The binder covers a patch on a DUF488 domain-containing protein from Bacillales, where stretches of helix flank loops that offer both greasy side chains and exposed backbone. Every structure here is modeled and every effect on binding is a prediction, with nothing measured.

The target's sequence is: MLPSGKLYTSNLNGLKKINFAATKLMITRSEINIEGVAMYQALAPSQDLFQFSLDGRKEEADFAWWPKYEERFAAELQFDRKLEALRQVYRMLLEGSHVVLICFCHDHRYCHRRLVGEFFAPYGVKAEELNPVLIEQMKLF

The starting design, a 64-residue minibinder, is: NSNSMSRSIVEEVAKYVIRKNPRISRSEGERLLDRIRSASDGRSAEEILRSFVRRKGLERFFFQ

A model of the two together, with the target as the first chain:
């Protein structure tokens, strides 16, 4: 049985595109009080992994740090606390709730929100990013 | 245009940045919030915040 609820990912810039009822979950380490958005920090990266990403962005503009980050975050998703948080999201989807996972990153390709969304693919849930970076539409000027 | 944060969301992000960065004086923080609240739309507000963040070397807040 596939969930009737849909899963989305977004950054804060994409919140304007949510014109439907949805449970909005901020999956960042930073606590920000936005009306209608609940903090869901269990799905945020660990402090050590977050610091790793900051160091990588500072030193490596080409995202060379991302493959290691991706591997480490996938491992973090296997911890009991994160698995329970993922099950709660899945239960929301099964109950017919739409869920939006929200973070800050501009480019969803290099963001943990994409990895959380992709976790659900084996369970028949294809997450949709609400604010993707579109290479064909990228403006250089 | 359609890819900007709303003014109210920009204000909440600014409050967070001010709260977590003690090098931002109370008067600097108040001026930033006033400029954001007075912005004509979300795009203008977001530009105000991003310019402030860039000047203070605080871009890290946009990488979560």
């Amino acid at each position: 049985m596939l969930p009737s609820g849909k899963l989305y990912t977004s950054n804060l810039n994409g919140l304007k595109k949510i014109n439907f009822a949805a449970t909005k979950l901020m999956i960042t380490r930073s606590e920000i009080n936005i009306e209608g958005v609940a903090m869901y920090q269990a799905l945020a990266p660990s402090q050590d992994l977050f610091q790793f990403s900051l160091d990588g962005r500072k030193e490596e503009a080409d995202f060379a740090w991302w493959p290691k980050y991706e591997e480490r975050f996938a491992a973090e998703l296997q911890f009991d606390r994160k698995l329970e948080a993922l099950r709660q999201v899945y239960r929301m989807l099964l109950e017919g709730s739409h869920v939006v996972l929200i973070c800050f990153c501009h480019d969803h390709r290099y963001c943990h929100r994409r990895l959380v969304g992709e976790f659900f693919a084996p369970y028949g849930v294809k997450a949709e990013e609400l604010n993707p970076v579109l290479i064909e539409q990228m403006k250089l000027f | 245009n359609s890819n900007s944060m709303s003014r109210s969301i920009v204000e909440e992000v600014a409050k967070y940045v001010i709260r977590k960065n003690p090098r931002i004086s109370r008067s600097e923080g108040e001026r930033l919030l006033d400029r954001i609240r007075s912005a004509s739309d979300g795009r203008s507000a977001e530009e105000i915040l991003r310019s402030f963040v860039r000047r203070k070397g605080l871009e890290r807040f946009f990488f979560q």

At the outset, the binder's opening loop lies against the target's Leu12, Asn13 and Lys16. Its first helix runs past target residues Ser30 to Ile34, and its tail reaches the target's Phe50, Leu54, Arg57 and Phe104. Each candidate is made from the best design so far and compared with it.

Taken on its own, Phe61 to Gly appears in the model to disfavor binding strongly. The ring, in the binder's fourth helix, only grazes the target's Phe104, yet without it no reliable complex emerges. So light a contact hardly explains the loss; perhaps the side chain also supports the helix. The mutation is dropped.

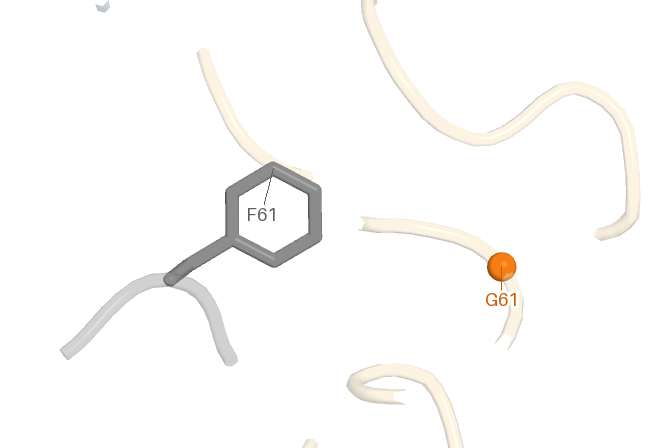
Phe61 to Gly, laid onto the earlier design's pose with no target residue close enough to draw; close-ups show the old side chain in gray, the new in orange and target residues in blue. Only one of the repeated predictions is pictured each time, with dashes for its possible hydrogen bonds; the text follows the consensus of the predictions, so the two can differ.

The binder with Met5 to Phe, Arg19 to Phe and Arg60 to Lys is predicted to fall far short of the best design so far. Originally, Met5 rests on the target's Leu12 and Asn13, Arg19 hydrogen-bonds to the backbone of its Glu31, and Arg60 leans on its Leu54. The candidate cannot be placed with confidence, and this result cannot apportion the blame. None is kept.

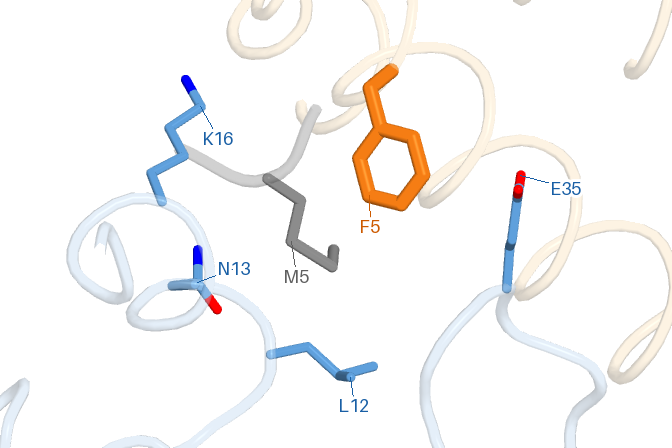
Met5 to Phe, laid onto the earlier design's pose, with target residues Leu12, Asn13, Lys16 and Glu35.

Per the model, Gln64 to Glu probably boosts affinity. Both versions of the binder's terminal residue nestle against the target's Thr28, Arg29, Phe50 and Phe104, and hydrogen-bond to its Ser30 and the backbones of Arg29, Phe104 and Cys105. Glutamate actually gives up a bond to Ser30's backbone, so the gain may come from negative charge near the target's Arg29. Glu64 is carried forward.

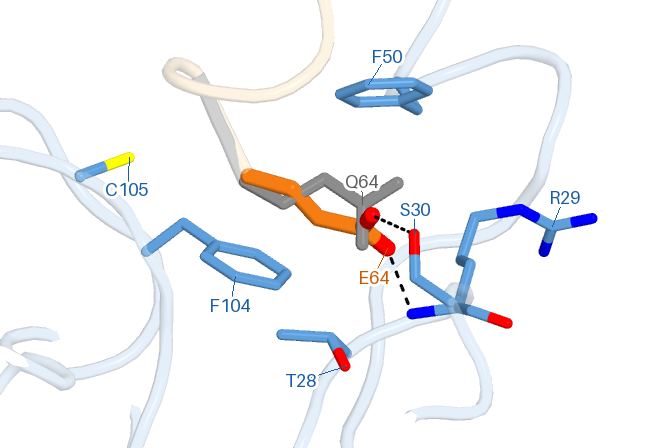
Gln64 to Glu, with target residues Thr28, Arg29, Ser30, Phe50, Phe104 and Cys105.

If the binder is given Ser6 to Ala, Tyr16 to Phe and Phe61 to Gln, it is predicted to bind worse. It also settles in a different pose. Position 16 trades the target's Ser30, Glu31 and Ile32, including a hydrogen bond to Ser30, for Met1, Leu94 and Glu95. Position 6 drifts from the target's Lys16 toward Tyr123, and Gln61 finds no lasting partner. No single cause can be isolated, and all are discarded.

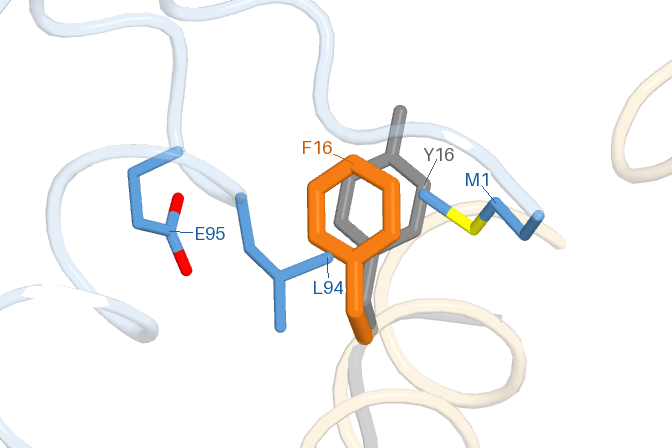
Tyr16 to Phe, with the old binder laid onto the new pose, beside target residues Met1, Leu94 and Glu95.

Phe62 to Met is expected to weaken the complex. In the fourth helix, phenylalanine brushes the target's Phe104 and Cys105; methionine does likewise and also skims His106. These contacts do not explain the decline, though a rigid ring may hold the tail in shape better than a flexible chain. Phe62 stays.

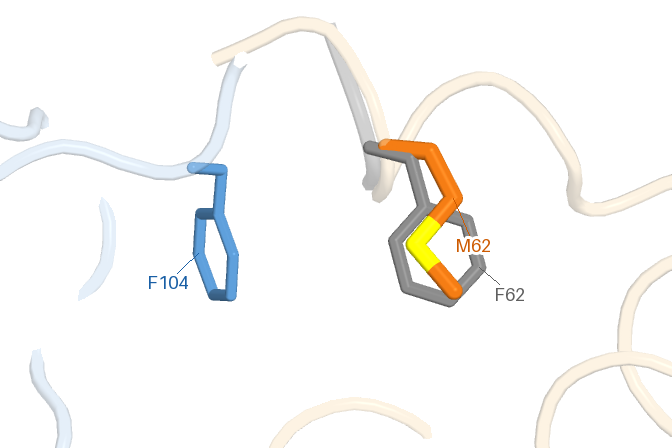
Phe62 to Met, with the target's Phe104.

Predicted affinity following Asn3 to Arg turns out lower. This opening-loop position keeps its hydrogen bonds to the target's Asn13 and Asn131, and adds one to the backbone of Pro132. An extra bond need not help: the cost of immobilizing a long, charged side chain might outweigh it. Asn3 is retained.

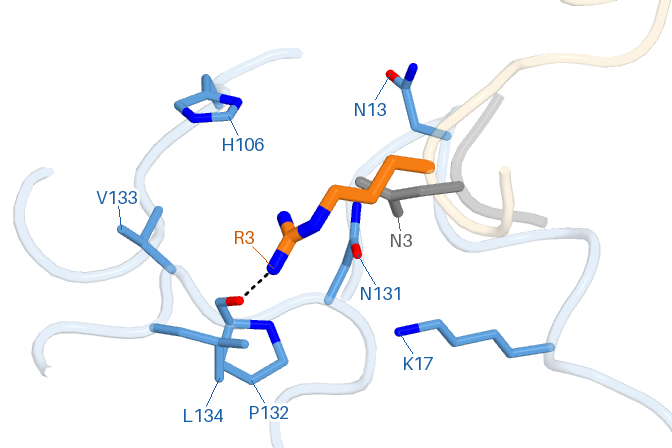
Asn3 to Arg, with target residues Asn13, Lys17, His106 and Asn131 through Leu134.

Taken together, Arg50 to Glu, Phe61 to Asn and Glu64 to Asp appear to disfavor modeled binding heavily. No trustworthy pose remains. Beforehand, the binder's Arg50 and Phe61 lightly touch the target's Asn13 and Phe104, respectively, while Glu64 is extensively engaged. Aspartate may be too short for Glu64's job, but the other mutations could equally be responsible. The set is rejected.

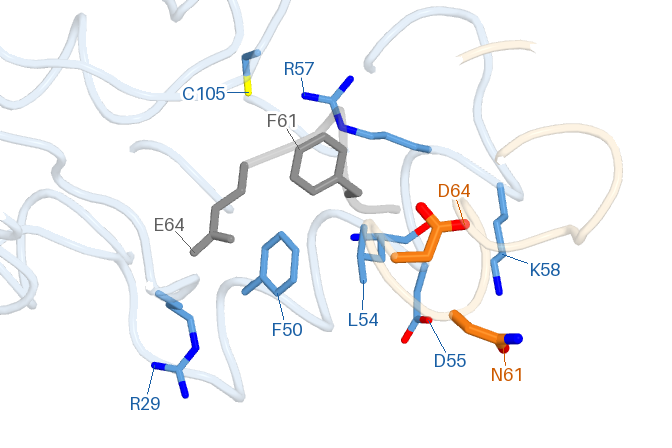
Glu64 to Asp and Phe61 to Asn, laid onto the earlier design's pose, with target residues including Arg29, Phe50, Leu54, Arg57 and Cys105.

The binder with Met5 to Phe alone is predicted to underperform the best design so far by a wide margin. Methionine's fit against the target's Leu12 and Asn13 gives way to a complex the model cannot settle. This spot probably suits a slim, bendable chain better than a broad ring, and the mutation could have sufficed to spoil the earlier combination containing it. Met5 remains.

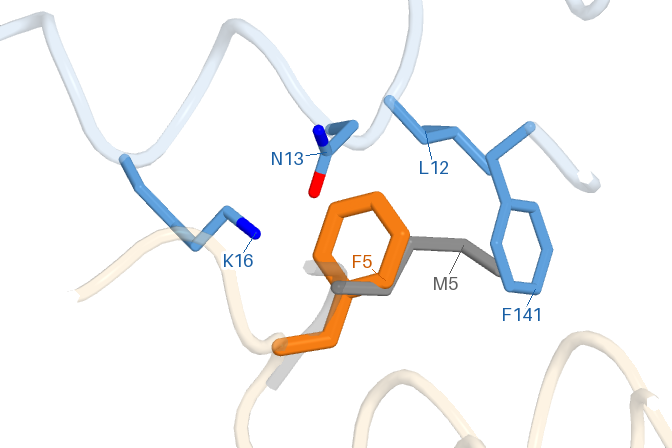
Met5 to Phe, with target residues Leu12, Asn13, Lys16 and Phe141.

Per the model, the combination of Ser4 to Tyr, Glu12 to Ala and Arg60 to Tyr probably raises affinity. Tyr4 keeps the backbone hydrogen bond to the target's Lys16 but loses serine's side-chain bond. Ala12, like the glutamate, only skims the target's loop around Asn33. Arg60 sits near the target's similarly charged Lys58, whereas Tyr60 lies against its Leu54. Relief of that repulsion is plausible, though no mutation can claim the credit alone. All three are adopted.

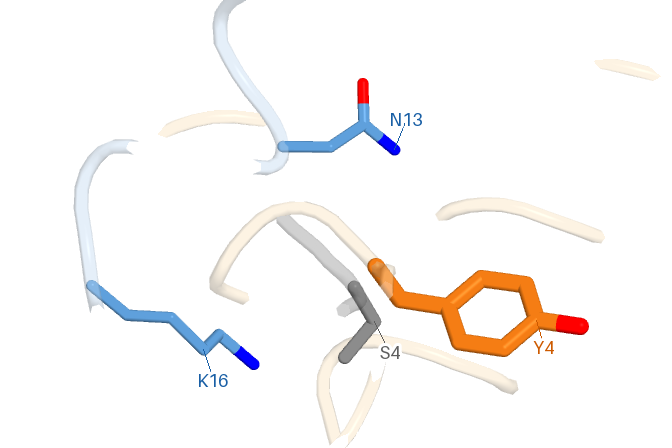
Ser4 to Tyr, with target residues Asn13 and Lys16.

If the binder is given Tyr60 to Gly, it is predicted to bind better. The ring's contact with the target's Leu54 dwindles to a faint touch on Leu54 and Phe50, while the binder's Phe61 now presses against the target's Phe104. Removing bulk may let the fourth helix seat its neighboring side chain more snugly. Gly60 joins the design.

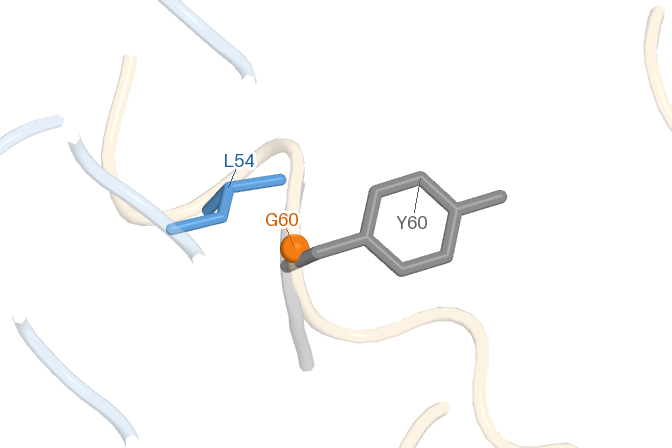
Tyr60 to Gly, with the target's Leu54.

Phe63 to Leu is expected to weaken the complex. Both side chains lie against the target's Leu54 and Arg57, so the contacts alone do not separate them. A flat ring may cover the leucine and stack against the arginine better than a branched chain can. Phe63 is kept.

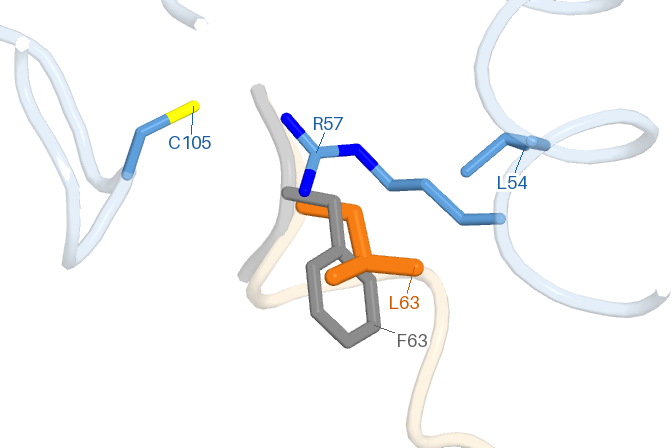
Phe63 to Leu, with target residues Leu54, Arg57 and Cys105.

Modeled affinity following Arg19 to Phe comes out lower. From the first helix, arginine donates a hydrogen bond to the backbone of the target's Glu31. Phenylalanine cannot, and makes no persistent contact. That loss is the likely cause, and a new contact between the binder's Glu64 and the target's Ser30 does not compensate. Arg19 stays.

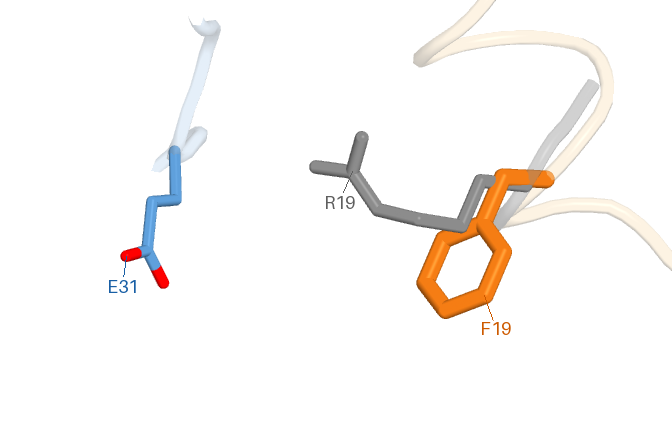
Arg19 to Phe, with the target's Glu31.

Taken on its own, Phe61 to Ile appears to favor binding in the model. Isoleucine preserves the contact with the target's Phe104, which the binder's Phe62 now also engages, while Glu64 shifts its packing from the target's Arg29 to Ser30. Given the glycine result, this position seems to need a hydrophobic side chain, and a compact one may leave its neighbors more room. Ile61 is carried forward.

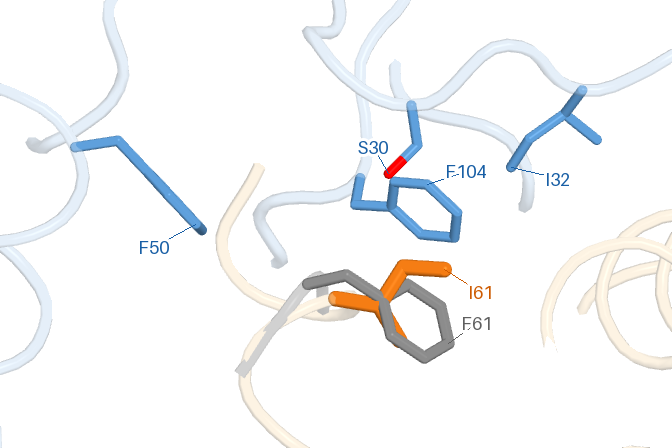
Phe61 to Ile, with target residues Ser30, Ile32, Phe50 and Phe104.

The binder with Asn3 to Asp is predicted to roughly match the best design so far. The backbone bond to the target's Asn13 survives. The side-chain bond to its Asn131 disappears, but the backbone of the binder's Ser2 picks up that partner, which may even things out. Asn3 remains.

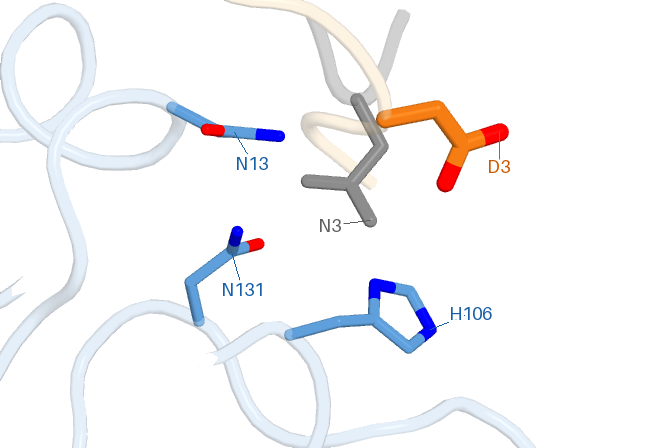
Asn3 to Asp, with target residues Asn13, His106 and Asn131.

Per the model, combining Ala12 to His, Tyr16 to Arg and Phe63 to Leu probably lowers affinity sharply. The mutations alter a light contact near the target's Asn33 and remove rings from its Ser30 loop and its Leu54 and Arg57, leaving no dependable pose. Leu63 is already unfavorable alone; the larger drop suggests that the first-helix mutations contribute, without showing which. None is retained.

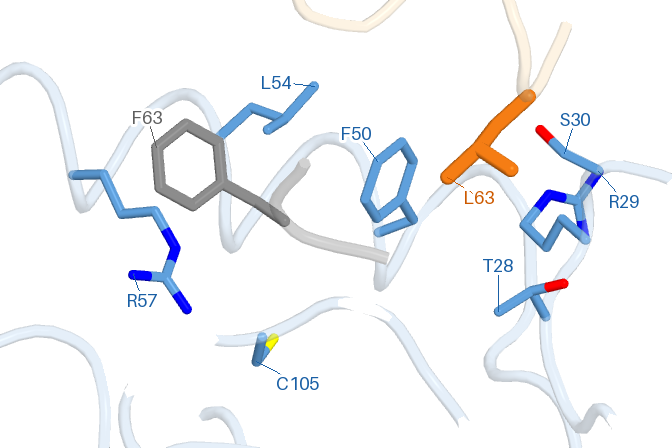
Phe63 to Leu, laid onto the earlier design's pose, with target residues including Phe50, Leu54, Arg57 and Cys105.

If the binder is given Glu46 to Gln, it is predicted to bind much worse. From the third helix, glutamate hydrogen-bonds to the target's Asn13, which glutamine merely brushes. Farther away, the binder's Ile61 loses its hold on the target's Phe104, and Glu64 shifts its packing from Ser30 back to Arg29. The charged carboxylate, a stronger hydrogen-bond acceptor than an amide, may help position the whole binder. Glu46 stays.

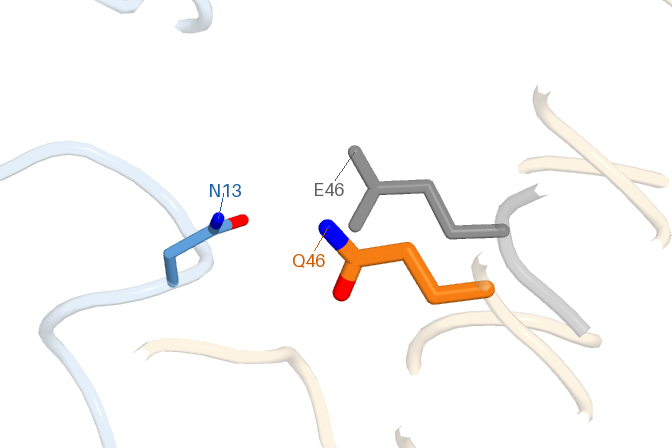
Glu46 to Gln, with the target's Asn13.

Phe63 to His is expected to leave the complex about as strong as before. Histidine meets the target's Leu54 and Arg57 just as phenylalanine does. Since leucine fares worse here, ring shape seems to matter more than greasiness. With no clear gain, Phe63 is retained.

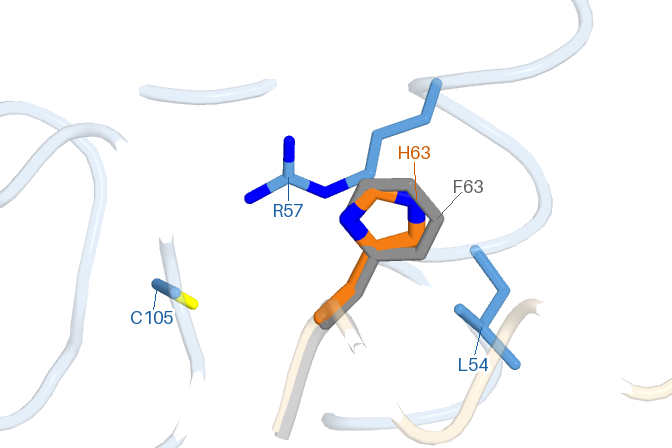
Phe63 to His, with target residues Leu54, Arg57 and Cys105.

Computed affinity following Tyr16 to His is essentially unchanged. Histidine keeps the hydrogen bond to the target's Ser30 and the packing against Ser30 and Ile32, while contact with Glu31 becomes a bond to its backbone. Either ring can both pack and hydrogen-bond, which probably explains the tie. Tyr16 stays.

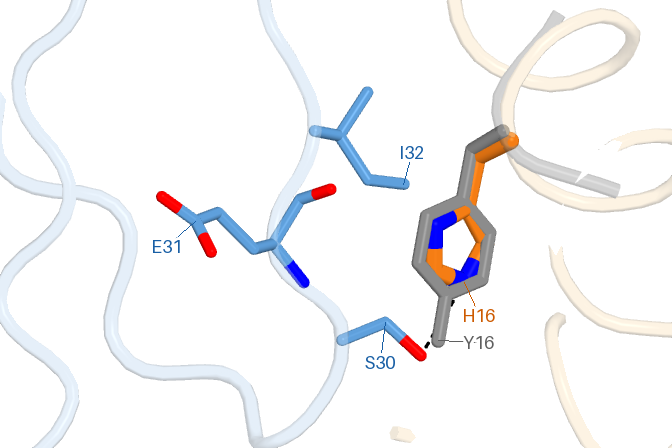
Tyr16 to His, with target residues Ser30, Glu31 and Ile32.

Taken on its own, Phe63 to Tyr appears to be about neutral for predicted binding. The ring still rests on the target's Leu54 and Arg57, and the hydroxyl gains no partner on the target. This again suggests that the flat ring is what counts. Phe63 is kept.

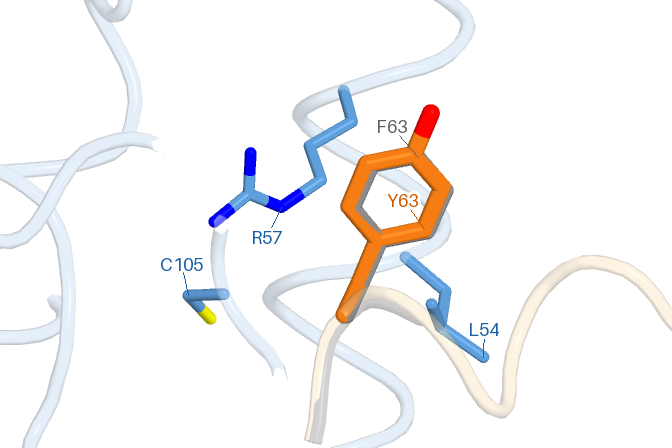
Phe63 to Tyr, with target residues Leu54, Arg57 and Cys105.

The best design overall carries Ser4 to Tyr, Glu12 to Ala, Arg60 to Gly, Phe61 to Ile and Gln64 to Glu. It is predicted to bind far better than the starting design, with a confidently modeled interface.

Its sequence is: NSNYMSRSIVEAVAKYVIRKNPRISRSEGERLLDRIRSASDGRSAEEILRSFVRRKGLEGIFFE

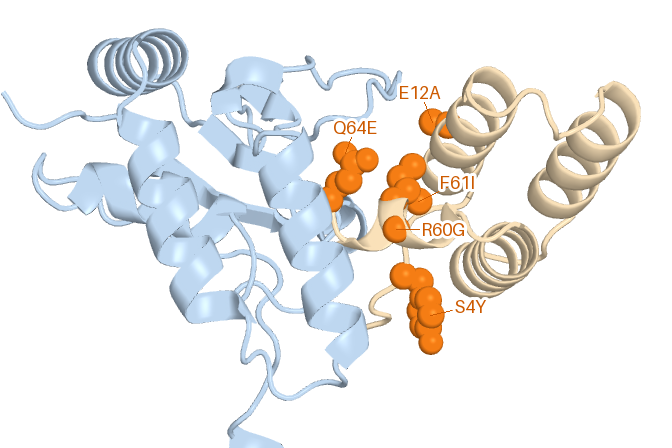
The whole final complex, with the target in pale blue, the binder in pale orange and the side chains that differ from the start as orange spheres.

For this target, the predictions favor a binder that holds both ends of the patch. At one end, they favor slender Met5 against the target's Leu12 and Asn13, acidic Glu46 bonding to Asn13, and a short polar residue at binder position 3. In between, the binder's Ile9 and Val13, never varied, supply hydrophobic contact. The target's Ser30 to Ile32 loop suits a hydrogen-bonding ring at binder position 16, tyrosine or histidine, with Arg19 reaching the backbone of the target's Glu31.

At the other end, the predictions favor glycine at binder position 60, compact hydrophobic Ile61 and aromatic Phe62 against the target's Phe104, and a flat ring at 63 over its Leu54 and Arg57. The binder's Glu64 finishes the interface, tucked between the target's Ser30 and Phe104 loops. The choices they disfavor individually are arginine at 3, phenylalanine at 5 or 19, glutamine at 46, glycine at 61, methionine at 62 and leucine at 63. Positive charge at 60, near the target's Lys58, may also be worth avoiding, though that evidence is indirect.